# Mutating a nanobody against a putative rRNA methyltransferase H

The target was the putative ribosomal RNA large subunit methyltransferase H from Thermoplasmata.

Target sequence: MKITIISLGKLKENYFKAAQEDYLRRIEKFVNIEIVECERILNLDRFDFVAVLDERGKQMSSLEFAEFIRKLEIEGKKVCFIIGGWSGLEENIRKRADGIISLSKFTFPYQLARMILLEQIYRAFTIIRGIDYHK

Starting nanobody, numbered sequentially rather than by an antibody scheme: QLQLVESGGGLVQPGGSLRLSCAASGFTISDSIMAWVRQPHGKGLEYIATIMSIIDFKYYSDSVKGRFTISRDNAKNTLYLQMNSLKPEDTAMYYCARLGFSSFSLQLYKGQGTQVTVSS

All structures and binding effects described here were computed, not measured.

## Y59→L

Y59→L, just past CDR2, was predicted to be neutral, so the starting design remained the current lead. The tyrosine had rested against target F16, P109 and L112, and leucine reached the same residues, while the backbone of binder D56 and K58 picked up hydrogen bonds to target Y15. This nonpolar patch apparently accepted an aliphatic side chain about as readily as a ring.

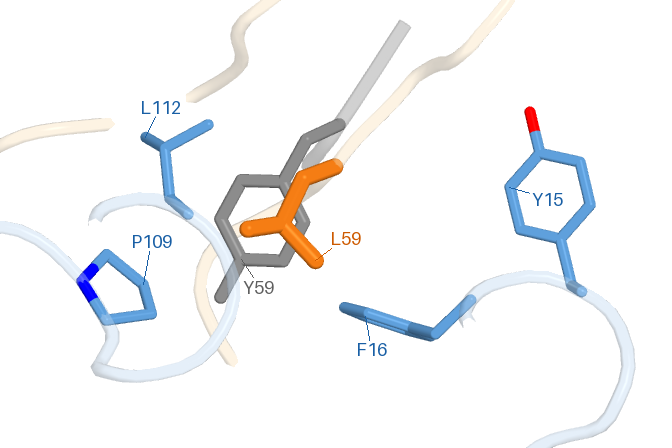
Y59→L beside target Y15, F16, P109 and L112, with the old side chain gray, the new one orange and target residues blue. In every panel, a dashed line is a polar contact in that particular model; a bond that most other predictions lack is treated as absent in the text.

## F57→N

In CDR2, F57→N was predicted to weaken binding and was dropped. Phenylalanine had covered Y15, F16 and A19 on a target helix. The mutant could not be placed reliably, so its contacts were unknown, but a small polar amide was probably a poor substitute on so hydrophobic a surface.

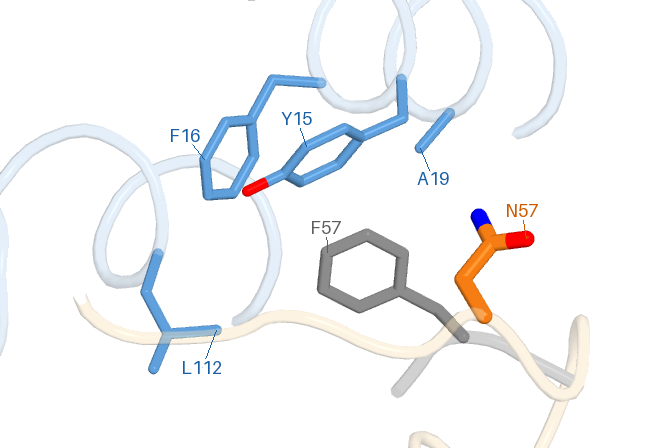
F57→N with target Y15, F16, A19 and L112.

## F57→M + F101→E

The double mutant F57→M + F101→E was predicted to bind far worse than the current lead. It removed both the ring on target Y15, F16 and A19 and a CDR3 ring nestled among target M60, S61, F65, I101, L103 and Q120. No dependable binding geometry emerged. Burying a carboxylate in that largely nonpolar pocket could have been costly, as could losing the flat aromatic face at binder position 57, but the two effects were not separated.

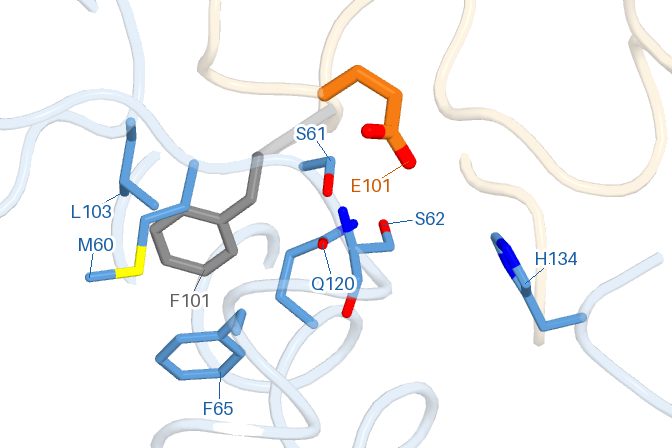
F101→E, with the mutant superposed on the earlier pose, near target M60, F65, L103 and Q120.

## F101→S

F101→S left predicted binding essentially unchanged and was not kept. The phenylalanine's pocket contacts and its main-chain hydrogen bond to target S61 disappeared, and serine instead hydrogen-bonded to target H134 and the K135 backbone. New backbone hydrogen bonds also linked binder G100 to target S62, binder F104 to target M60, and binder S53 to target Y23. A rearranged CDR3 may thus have compensated for the ring, which was more dispensable than its many neighbors suggested.

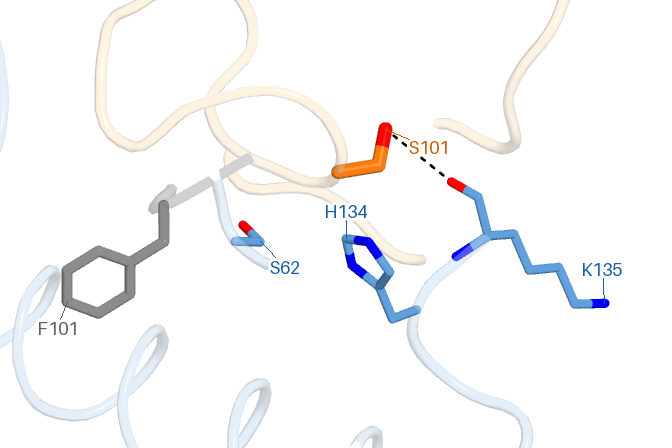
F101→S, with the old binder superposed on the new pose, beside target S62, H134 and K135.

## D31→S

The CDR1 mutation D31→S was predicted to strengthen binding, and this mutant became the current lead. Aspartate had leaned on target K135. Serine preserved the backbone hydrogen bond to target R123, settled against target Y133 and hydrogen-bonded to its main chain. The backbones of binder S53 and I54 also gained bonds to target Y23 and R26, respectively. A small hydroxyl probably fitted the target's C-terminal tail better than a carboxylate, which is harder to strip of water.

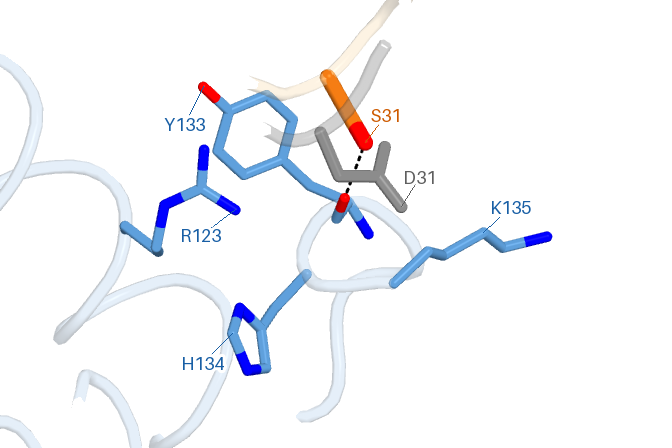
D31→S with target R123, Y133, H134 and K135.

## S53→P + I54→L

Together, S53→P + I54→L in CDR2 were predicted to be beneficial, and both were carried forward. Proline gave up the serine's hydrogen bonds to target E119 and Y133, but lay against E119 and kept the backbone bond to target Y23. Leucine retained the isoleucine's contacts with target Y23, R26, Y122 and Y133, and binder M52 now reached target E119. Proline may have stiffened the loop in a useful shape, or leucine may have fitted more snugly; neither mutation was tested alone.

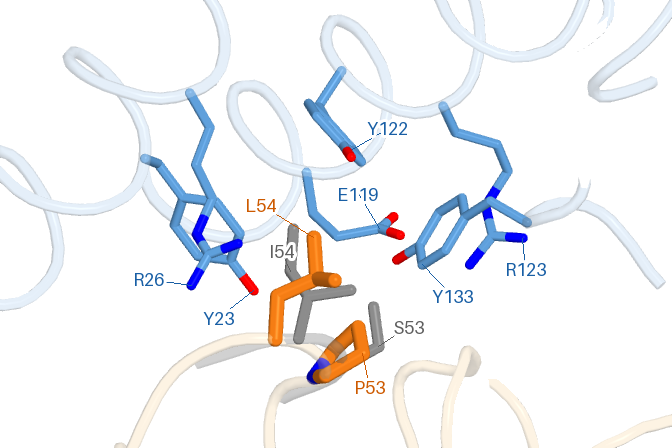
S53→P + I54→L among target Y23, R26, E119, Y122 and Y133.

## M52→V + Y59→I

M52→V + Y59→I, on either side of the CDR2 tip, was predicted to be strongly deleterious. Methionine had spanned target Y23, M115 and E119, whereas valine reached only Y23. Isoleucine held target F16 and L112 but missed P109. Farther away, binder T28 lost the contacts it had by then formed with target K135, and binder F101 left target M60. The shorter, β-branched side chains may have filled the interface poorly and disturbed its seating, though either could have been chiefly responsible. Neither was kept.

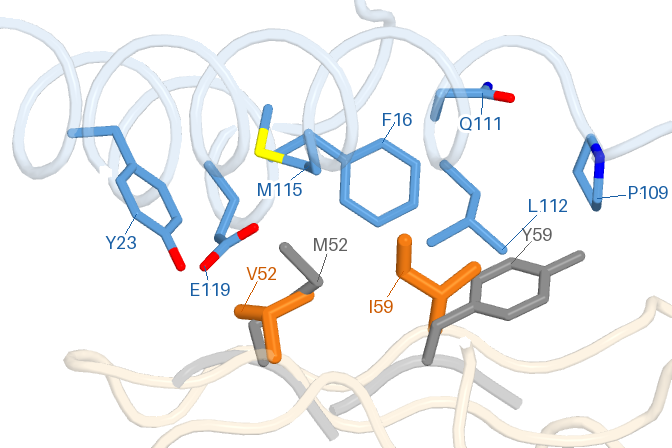
M52→V + Y59→I with target F16, Y23, P109, L112, M115 and E119.

## I55→P

With I55→P at the CDR2 tip, the nanobody was predicted to bind worse, and the current lead stood. Isoleucine had lain along target A19, D22 and Y23, while proline only grazed D22. Binder Y59 gained target Y15, but binder T28 came away from target K135, and binder S31 no longer rested on target Y133. Proline probably lacked the reach to cover the helix and may also have strained the loop.

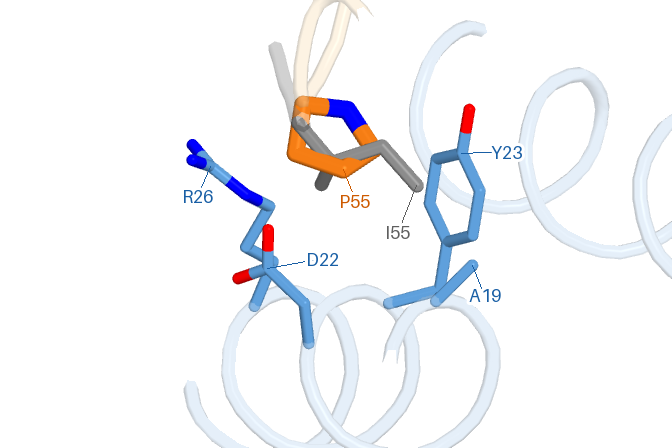
I55→P beside target A19, D22, Y23 and R26.

## S102→D

S102→D in CDR3 was predicted to strengthen binding greatly and joined the current lead. Serine had touched target S61 and shared a main-chain hydrogen bond with target M60. Aspartate instead engaged target S62, bonding to both its backbone and its side chain. A carboxylate is well suited to accepting hydrogen bonds from an amide and a neighboring hydroxyl, which plausibly explained the gain. The packing also shifted: binder Y47 and F57 gained target P109 and L112, respectively, while binder L45 and L99 lost target F106 and F108.

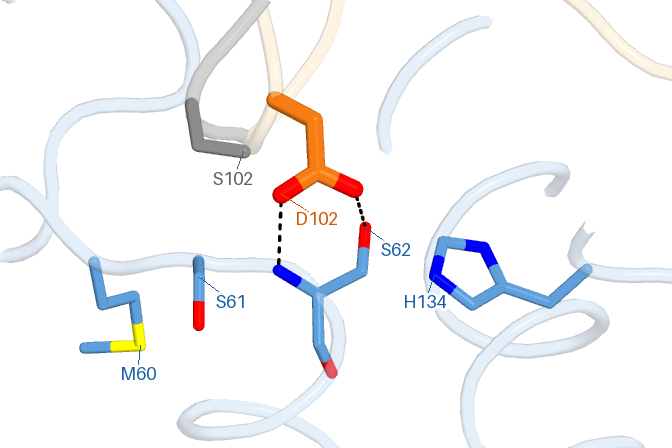
S102→D with target M60, S61, S62 and H134.

## G100→A

Adding a methyl group to CDR3 through G100→A was predicted to weaken binding sharply, so glycine stayed. It had only brushed target L103, S104, I116 and Q120, and alanine made no persistent contact. Despite some new contacts around CDR2, binder T28 lost target K135 and binder Y47 lost target P109. There may have been no room for a side chain, or the loop may have needed backbone angles that only glycine adopts easily.

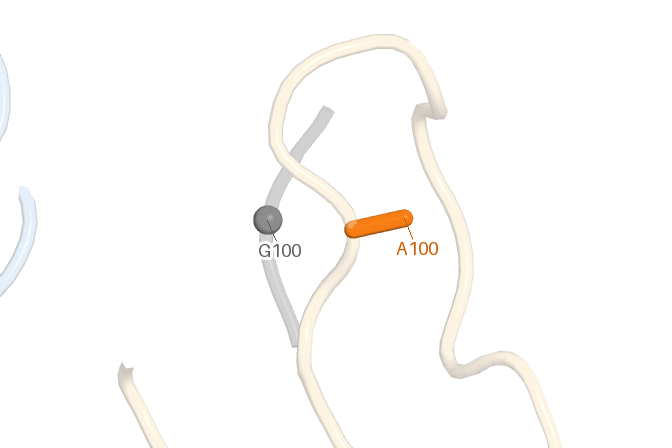
G100→A, with the old binder superposed on the new pose and no target residue near enough to draw.

## L54→D

The CDR2 mutation L54→D was predicted to be deleterious and was set aside. Aspartate formed a salt bridge with target R26 and kept the backbone bond to it, but of target Y23, Y122 and Y133 it touched only the last. CDR1 also lost hydrogen bonds to the target's tail. Even with another salt bridge, from binder K65 to target E13, charge pairing apparently did not repay the loss of hydrophobic packing among the tyrosines.

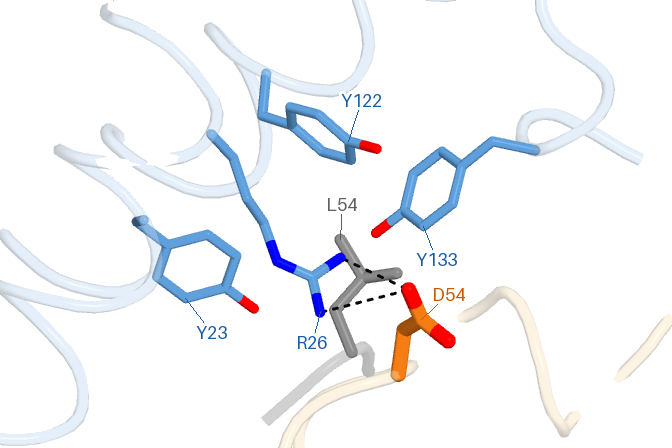
L54→D among target Y23, R26, Y122 and Y133.

## M52→F

The M52→F mutant was predicted to bind about as well as the current lead and did not replace it. The ring kept target Y23 and M115 and exchanged E119 for L112 and I116. This CDR2 position seemed to accept either large hydrophobic side chain, with no evident advantage from aromaticity.

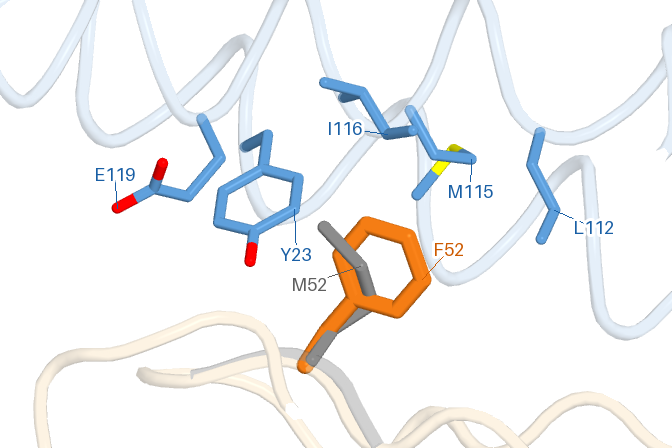
M52→F with target Y23, L112, M115, I116 and E119.

## T28→Q

In CDR1, T28→Q was predicted to be neutral, and threonine was retained. Both residues lay against target K135 and made the same backbone-to-backbone hydrogen bond with it. That bond needed no particular side chain, which probably accounted for the tolerance.

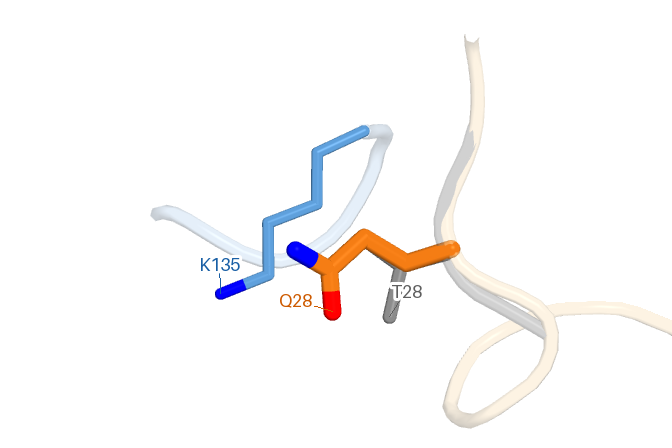
T28→Q beside target K135.

## T28→R + I55→L

Combining T28→R + I55→L was predicted to weaken binding, and neither was adopted. Arginine replaced the main-chain pairing with a salt bridge to target D132 and hydrogen bonds to the backbone of target Y133 and K135. Leucine touched target A19, D22 and Y23, as isoleucine had, while binder F57 lost target L112. These contacts did not clearly explain the result, and it could not be assigned to either mutation.

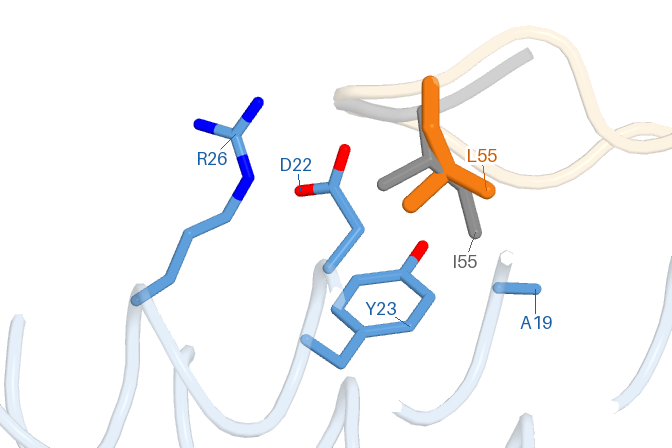
I55→L beside target A19, D22, Y23 and R26.

## P53→F

The P53→F mutant was predicted to bind much worse, so proline remained in CDR2. It had sat against target E119 with its backbone bonded to target Y23, whereas phenylalanine found no stable partner. Binder M52 and L99 gained target I116, but binder T28, M52 and F57 lost interactions with target K135, E119 and L112, respectively. The ring was probably too bulky for a site that had accommodated serine and proline.

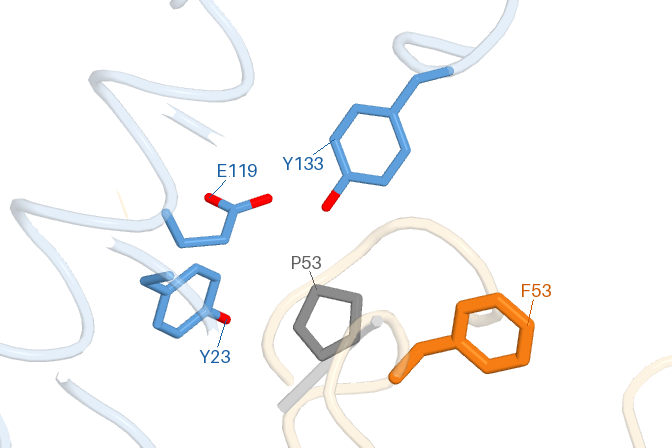
P53→F with target Y23, E119 and Y133.

## L54→W

At the neighboring position, L54→W was predicted to be deleterious and was not kept. Tryptophan preserved the backbone bond to target R26 and the contact with Y122, but lay against target E119 and R123 in place of Y23, R26 and Y133. Binder T28 also stopped resting on target K135. The indole seemed too large for the leucine's niche and, like aspartate, gave up part of the tyrosine cluster.

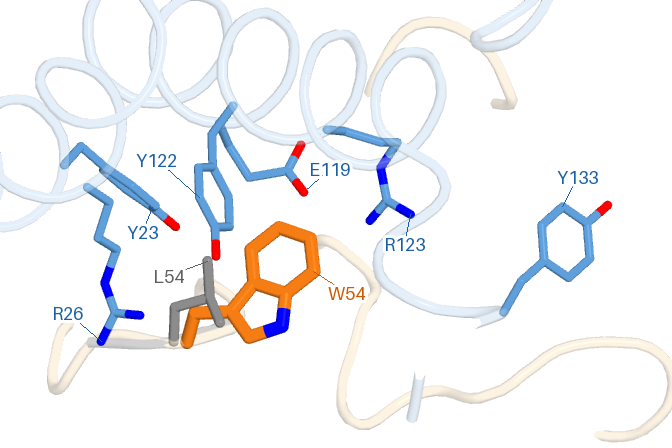
L54→W among target Y23, R26, E119, Y122, R123 and Y133.

## The final design and what the target favors

The best design carried D31→S + S53→P + I54→L + S102→D and was predicted to bind far better than the starting nanobody, with a confidently modelled interface.

Final sequence: QLQLVESGGGLVQPGGSLRLSCAASGFTISSSIMAWVRQPHGKGLEYIATIMPLIDFKYYSDSVKGRFTISRDNAKNTLYLQMNSLKPEDTAMYYCARLGFDSFSLQLYKGQGTQVTVSS

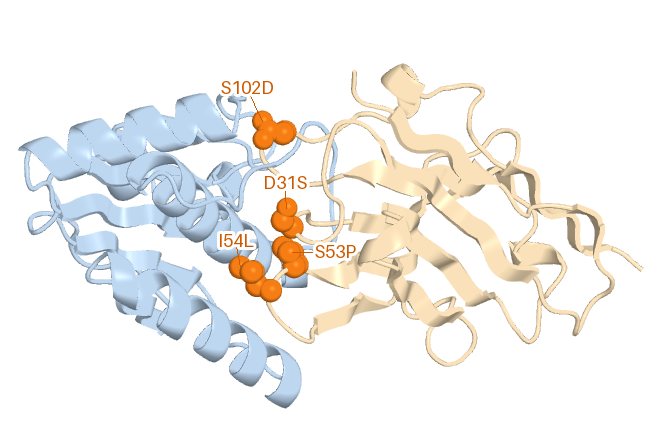
The final complex, with the target pale blue, the binder pale orange and side chains that differ from the start as orange spheres.

The predictions favored a hydrophobic CDR2 region fitted closely to the target's helices. On the binder, that meant methionine or phenylalanine at 52, a compact residue such as proline at 53, and a medium aliphatic side chain at 54 among target Y23, Y122 and Y133. Binder I55 and F57 covered the target helix from Y15 to Y23, and either tyrosine or leucine at binder position 59 served against target F16, P109 and L112.

Around this core, the predictions favored short polar side chains able to bond to the target's backbone: binder S31 at target Y133 and, most of all, binder D102 at target S62. CDR3 did best with glycine rather than alanine at 100. Binder F101 filled a pocket, although serine was tolerated there in the starting design, and binder position 28 accepted glutamine as well as threonine.

The predictions argued against bulk at binder position 53, aspartate or tryptophan at 54, proline at 55 and a small polar residue at 57. They also disfavored F57→M + F101→E, M52→V + Y59→I and T28→R + I55→L as pairs. New salt bridges did not rescue the mutants that formed them, and many mutants predicted to bind worse had loosened the contact between binder T28 and target K135, suggesting that a mutation had to suit its own site while leaving the other loops seated.